User: The target is a CDGSH-type iron-binding zinc finger protein from Actinomycetes, possibly just one domain of it, and the binder is a 94-residue minibinder.

Target sequence: MSASDSPAPVTIVACPDGPLLVRGPAQIVDAEGKPVHRSRRTVALCRCGVSTIKPYCDGTHKLVGFRTDPQPEPQSRPQPQPQPEV

Starting binder: GPPPLFSPAESKRRLLKLLTELRIEVDKAAKTGDKLEATVVYAEFMATLDQGEEKIIRALQKKGDELRKALSAPVFDAKEAKRIIKDIRKEVLQ

The predicted pose of the binder on its target:
Amino acid sequence: MSASDSPAPVTIVACPDGPLLVRGPAQIVDAEGKPVHRSRRTVALCRCGVSTIKPYCDGTHKLVGFRTDPQPEPQSRPQPQPQPEV
Amino acid sequence: GPPPLFSPAESKRRLLKLLTELRIEVDKAAKTGDKLEATVVYAEFMATLDQGEEKIIRALQKKGDELRKALSAPVFDAKEAKRIIKDIRKEVLQ
Repeated sequence: MSASDSPAPVTIVACPDGPLLVRGPAQIVDAEGKPVHRSRRTVALCRCGVSTIKPYCDGTHKLVGFRTDPQPEPQSRPQPQPQPEV
Repeated sequence: GPPPLFSPAESKRRLLKLLTELRIEVDKAAKTGDKLEATVVYAEFMATLDQGEEKIIRALQKKGDELRKALSAPVFDAKEAKRIIKDIRKEVLQ
């Protein structure tokens, strides 16, 4: 338990097209359950899979065009217009 | 939806503090050759920025990418990184 009876909340923001921004006292552990070094009250965790400093974000999500909404299908034939529905 | 982490004024203060901390980590990286902590602070800064006001986000896209390139470059140019940080700070301050 933290030293306070009213612990500060942990906020995790799922940044659109970006990392999980974690603020507050949460322990980050690796797959073996060992603590990952955390020196900051707010950290950005990689979601795109290509950071060079995982689990932390290094900004490469912008470089690779990472999206958190459904991706368009791989290169499909351009349609002249979205059809009204048939 | 999730509440904003901070008011606009508090977000600005957070950004300025992060830029100061980033410069400190850049200075350390220049001495040690280890850019890990600078990159961690950079990512926190960019994520915090991206939650802020659209005008400042748009204004800093190019400089944010330049800073990412400087931090990821095979040969770390700390002077360049600090120049970019200074330019970003000026933009945040207006």

What is the site like?

Reply: The target's strands present Val13, Cys15, Pro19, Leu21, Arg23 and Thr42. Its loops add His37, Ser39, Arg40, Ile53, Tyr56, Cys57, Asp58 and Gly59, and a helical stretch supplies Lys62 and Leu63. The binder meets this surface mainly through its second helix. All structures and outcomes here are computed predictions, not assay measurements.

User: Each step mutates the parent, meaning the best binder so far. Rate Val41→Ala as positive, negative or null for predicted affinity.

Reply: Positive, most likely. Val41, on the binder's second helix, rests against the target's Arg40, whereas alanine only grazes it. Elsewhere, binder Gln51 gains contact with target Cys15. Alanine favors helices more than valine does, and its smaller size may let the helix settle closer. Ala41 carries forward.

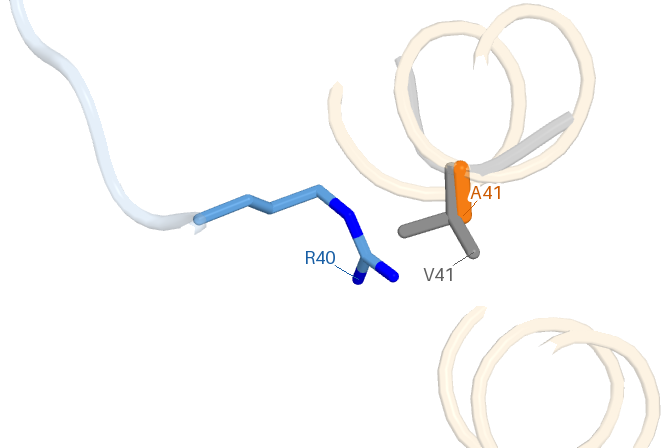
Val41→Ala beside target Arg40, with the old side chain gray, the new one orange and target residues blue. Here and below, any dashes link polar atoms that lie close in one sampled model; the text counts only contacts that most of the models share.

User: I'm worried Gln51→His might wreck binding. Should I be?

Reply: Yes, binding is predicted to worsen sharply. Both side chains, further along the second helix, touch the target's Cys15, so the contacts don't explain the drop. A rigid, polar ring may fit poorly there. The parent keeps Gln51.

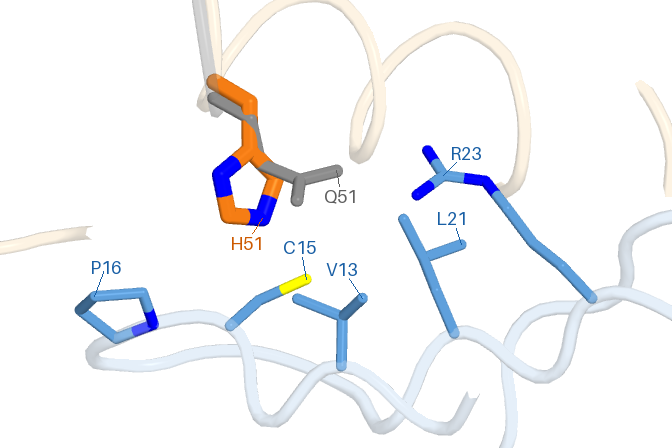
Gln51→His with target Val13, Cys15 and Leu21.

User: Does predicted binding get worse or better with Glu37→Asp + Val40→Leu?

Reply: Better, most likely. Both sit on the second helix. The binder's Glu37 hydrogen-bonds to target Ser39, and the shorter aspartate engages target His37 as well. Binder Leu40 keeps valine's contact with target Tyr56 but gives up the one with target Arg40. The binder's Leu36 now reaches target His37 and its Ala41 meets target Arg40, while its Gln51 slips off target Cys15. A closer fit against these loops may be the reason, though neither mutation can be credited alone. Both carry forward.

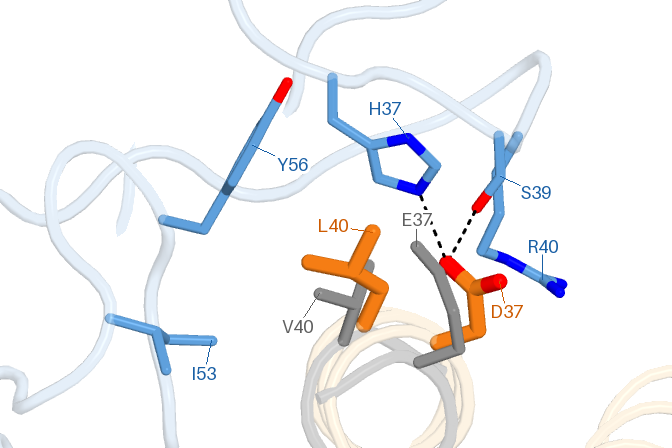
Glu37→Asp + Val40→Leu with target His37, Ser39, Arg40 and Tyr56.

User: After Leu16→Ser + Gln51→Leu, is the binder expected to attach better than before?

Reply: Yes, it is predicted to attach better. Position 16, on the binder's first helix, has no lasting target contact as either residue. The parent's Gln51 only skims the target's Val13, Cys15 and Leu21, whereas leucine nestles against Val13 and Cys15. Matching that nonpolar patch is a plausible explanation, but Ser16 could contribute indirectly. Both join the parent.

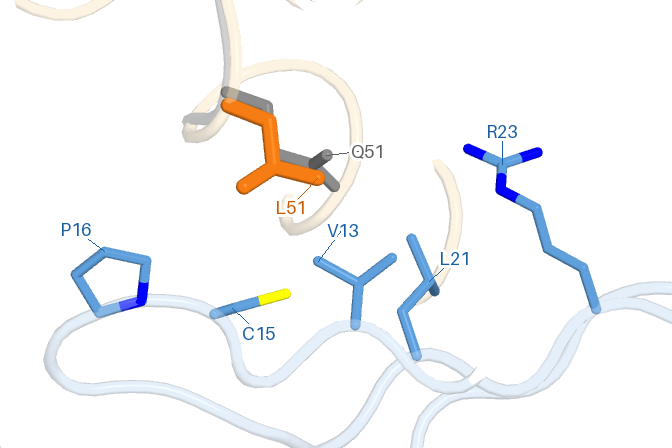
Gln51→Leu with target Val13, Cys15 and Leu21.

User: How would you rate Leu40→Asp for predicted affinity: positive, negative or null?

Reply: Strongly negative, most likely. Like leucine, the aspartate touches target Tyr56. It adds a salt bridge to the target's Arg40, contact with its Val43 and a hydrogen bond to its Ala44 backbone. However, binder Leu36 shifts from target His37 and Ile53 to Tyr56, and binder Leu51 loses target Val13. The new bonds probably cannot repay the cost of stripping water from a charge placed where a nonpolar group sat. Leu40 stays.

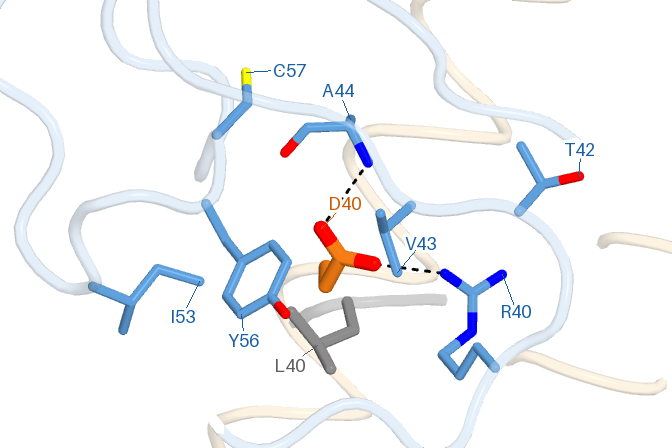
Leu40→Asp with target Arg40, Val43, Ala44 and Tyr56.

User: Should I worry about Leu36→Phe + Arg68→Leu?

Reply: Yes, predicted binding falls steeply. Phenylalanine keeps binder Leu36's contacts with target His37 and Ile53 and adds Tyr56, but binder Asp37 loses its hydrogen bond to His37. On the third helix, Leu68 touches the target's Gly59 and Leu63, just as arginine does. The ring may crowd its neighbor, or the lost positive charge may matter near target Asp58. Neither mutation is kept.

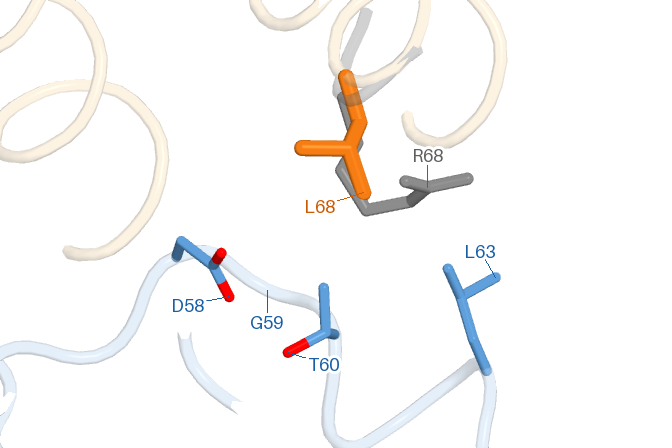
Arg68→Leu with target Asp58, Gly59 and Leu63.

User: Is the prediction worse or better with Asp37→Glu + Thr48→Val?

Reply: Worse, most likely. Glutamate preserves the hydrogen bonds to the target's His37 and Ser39, but binder Leu36 loses target His37 and binder Ala41 loses target Arg40. On the same helix, Thr48 brushes the target's Leu21 and Arg23, and valine brushes only Leu21. The longer acid may hold the helix further out, although Val48 could also be responsible. The parent stands.

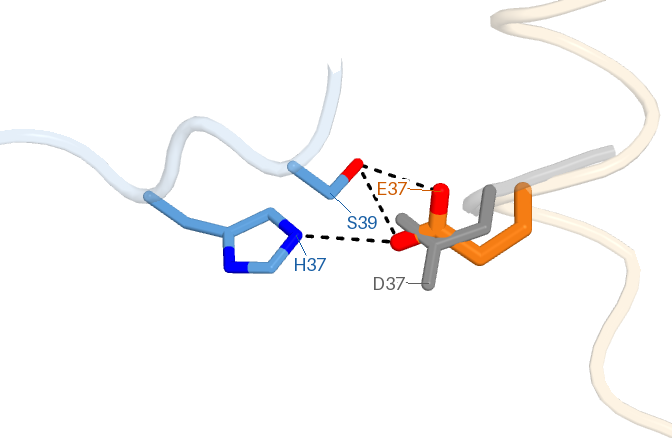
Asp37→Glu with target His37 and Ser39.

User: Does Leu40→Met make the modelled binder attach better?

Reply: No, it is predicted to attach about as before. Methionine lies against the target's Tyr56 as leucine does, which suggests that another flexible, nonpolar side chain of similar size can do the job. With no clear gain, Leu40 remains.

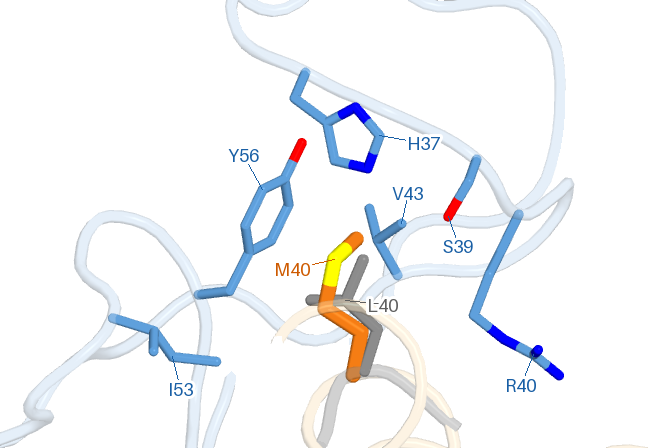
Leu40→Met with target Arg40, Ile53 and Tyr56.

User: Rate Leu40→Gln + Glu44→Phe for predicted affinity.

Reply: Very negative, most likely. Glutamine still touches target Tyr56, but brings a polar amide to that contact. Binder Glu44, a helical turn away, touches target Thr42 and forms a salt bridge with target Arg40. Phenylalanine spreads across the target's Leu21, Arg23, Thr42, Val43 and Ala44 but cannot make that bridge. The binder's Ala41 also loses target Arg40, and its Leu51 loses target Val13. Either mutation could be costly, and both are dropped.

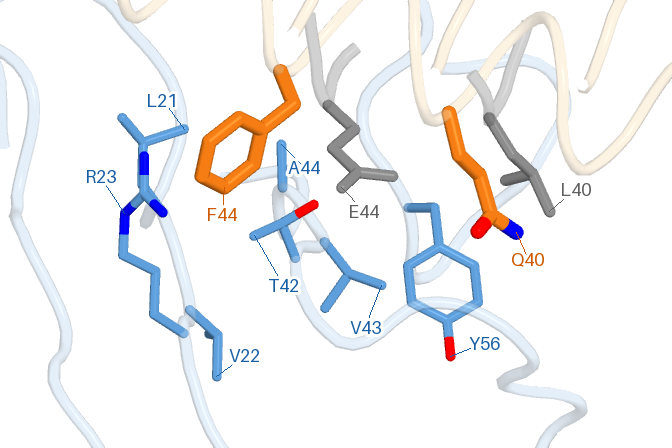
Leu40→Gln + Glu44→Phe with target Leu21, Arg23, Thr42 and Tyr56.

User: I'm worried about Leu40→Ile + Arg68→Glu. Should I be?

Reply: Yes, binding is predicted to be much worse, and the binder adopts a different pose. Its residue 40 moves from target Tyr56 to Cys15 and Pro19, while its residue 68 leaves target Gly59 and Leu63 to hydrogen-bond with Thr42. Reversing the charge near target Asp58 may disfavor the original pose, as may isoleucine's branching close to the backbone. The parent is unchanged.

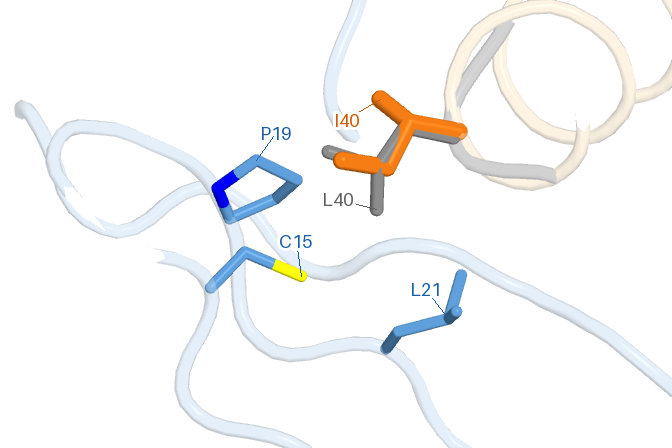
Leu40→Ile with target Cys15, Pro19 and Leu21, the parent superimposed on the variant's pose.

User: Does predicted binding get worse or better with Arg14→Tyr + Leu40→Pro?

Reply: Far worse, most likely. The variant cannot be placed reliably on the target, so its contacts are unknown. Tyrosine removes a first-helix positive charge near the target's Arg23, which might ease repulsion. Proline, though, replaces the leucine facing target Tyr56 and probably disrupts the main binding helix. Neither is adopted.

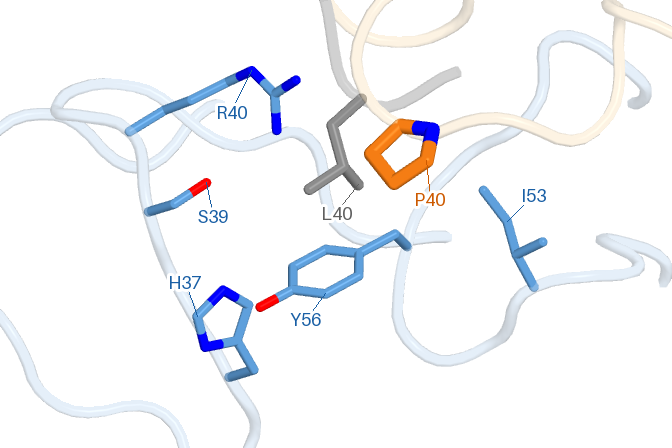
Leu40→Pro with target Arg40, Ile53 and Tyr56.

User: After Ala47→Leu + Leu51→Tyr, is the binder expected to attach better?

Reply: No, it is predicted to attach much less well. On the second helix, Ala47 sits against target Leu21, whereas leucine meets Pro19 instead. Tyr51 keeps target Cys15 but trades Val13 for Pro16, hydrogen-bonding to that residue's backbone. Binder Ala43 also loses target Cys57. The combined bulk may lever the helix out of place. The parent keeps Ala47 and Leu51.

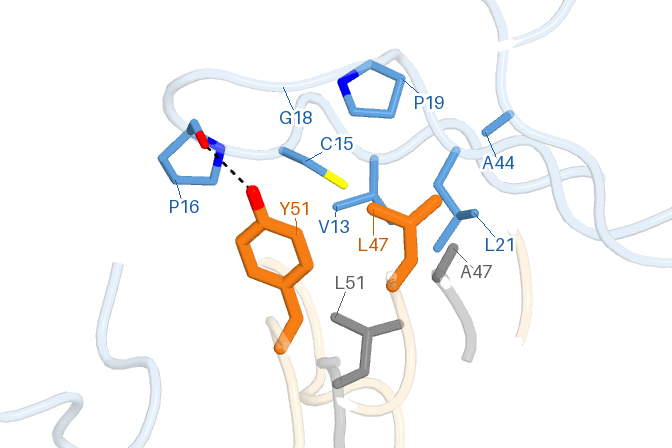
Ala47→Leu + Leu51→Tyr with target Val13, Cys15, Pro16, Pro19 and Leu21.

User: Is Asp37→Lys + Thr48→Val predicted to be positive, negative or null?

Reply: Strongly negative, most likely. Lysine loses aspartate's hydrogen bonds to the target's His37 and Ser39, and merely grazes Ser39. Val48 again only brushes target Leu21, and the binder's Leu36 and Ala41 again lose target His37 and Arg40. The earlier Glu37 variant also carries Val48 and suffers less, so this loop appears to prefer a hydrogen-bond acceptor to a positive charge. The parent stands.

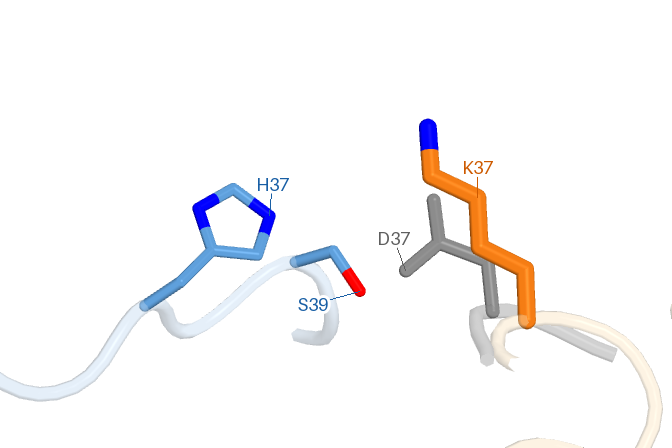
Asp37→Lys with target His37 and Ser39.

User: Might Ala47→Val + Asp65→Tyr wreck binding?

Reply: Yes, a large loss is predicted. Valine keeps alanine's contact with target Leu21 and adds Cys15 and Pro19, but binder Leu51 loses target Val13. On the third helix, Asp65 hardly reaches target Leu63, while tyrosine leans on both Lys62 and Leu63. Binder Arg68 also gains a salt bridge to target Asp58. The contacts alone don't explain such a drop, though crowding at position 47 is a possibility. Neither mutation is kept.

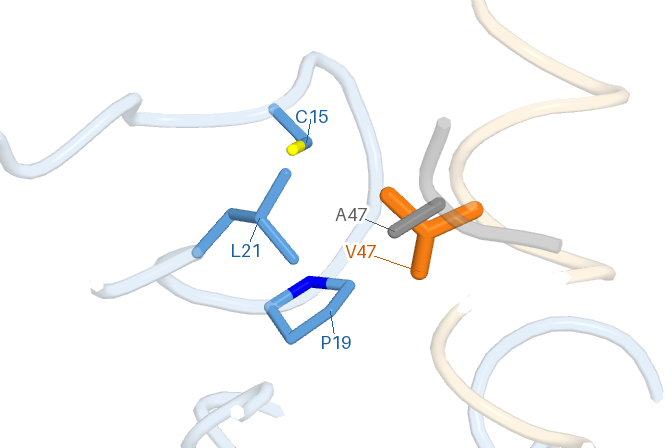
Ala47→Val with target Cys15, Pro19 and Leu21.

User: Is predicted binding worse or better with Ala47→Met + Leu51→His?

Reply: Much worse, most likely. Methionine extends beyond target Leu21 to Cys15, Pro19 and His61, while histidine retains only a faint touch of leucine's partners, target Val13 and Cys15. The larger residue 47 may prop the helix away, but histidine at 51 also fares badly on its own in an earlier parent, so the blame is uncertain. Both are discarded.

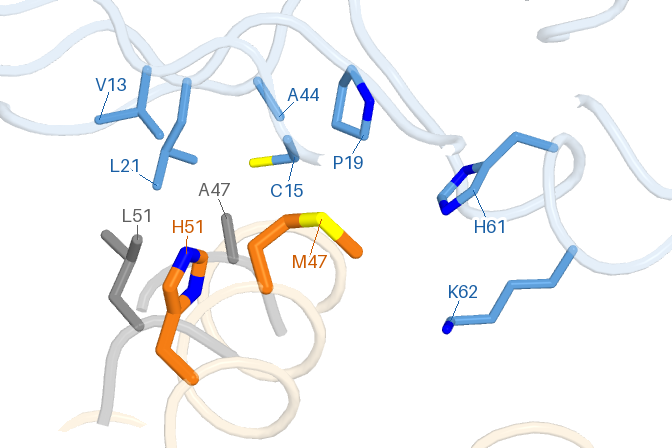
Ala47→Met + Leu51→His with target Val13, Cys15, Pro19, Leu21 and His61.

User: Does Leu18→Trp + Met46→Glu make the modelled binder attach better?

Reply: No, it is predicted to attach far less well. On the first helix, Leu18 skims target Arg40, and tryptophan makes no lasting target contact. On the second, Met46 only grazes target Lys62, while glutamate forms a salt bridge with it. That looks favorable, so the contacts don't account for the loss. The mutations may disturb how the binder's own helices fit together. The parent stays.

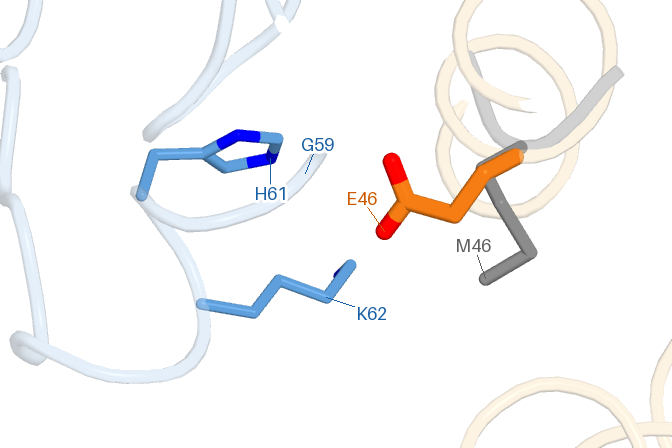
Met46→Glu with target Gly59, His61 and Lys62.

User: Which design comes out best, and what does this target want from a binder?

Reply: The best carries Leu16→Ser + Glu37→Asp + Val40→Leu + Val41→Ala + Gln51→Leu. It is predicted to bind far better than the starting design, with a confidently modelled interface.

Final binder: GPPPLFSPAESKRRLSKLLTELRIEVDKAAKTGDKLDATLAYAEFMATLDLGEEKIIRALQKKGDELRKALSAPVFDAKEAKRIIKDIRKEVLQ

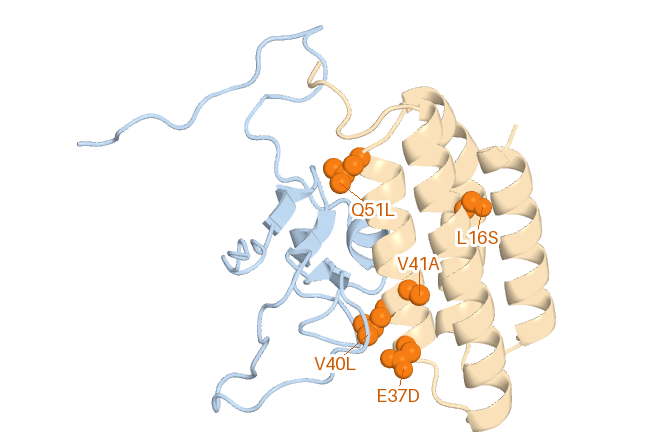
The whole final complex, with the target pale blue, the binder pale orange and the side chains that differ from the start as orange spheres.

The predictions favor a second helix that fits closely along the site. Its nonpolar contacts come from Leu36 against target His37 and Ile53, leucine or methionine at 40 against target Tyr56, and Leu51 against target Val13 and Cys15. Small alanines at 41, 43 and 47 face the target's Arg40, Cys57 and Leu21, though position 43 is untested.

The favored design surrounds these with polar partners. Its Asp37 hydrogen-bonds to target His37 and Ser39, its Glu21 and Glu44 pair with target Arg40, and its Asp50 and Gln61 engage target Lys62. Its Arg68 lies against target Gly59 and Leu63.

The predictions disfavor aspartate at binder position 40, histidine at 51 and lysine at 37. With less certainty, because the mutations come in pairs, they also argue against glutamine or proline at 40, bulk at 36 or 47, tyrosine at 51, and replacing Glu44 or Arg68. Extra contacts and new salt bridges often accompany worse predicted binding here, so preserving the helix's fit appears to matter more than adding them.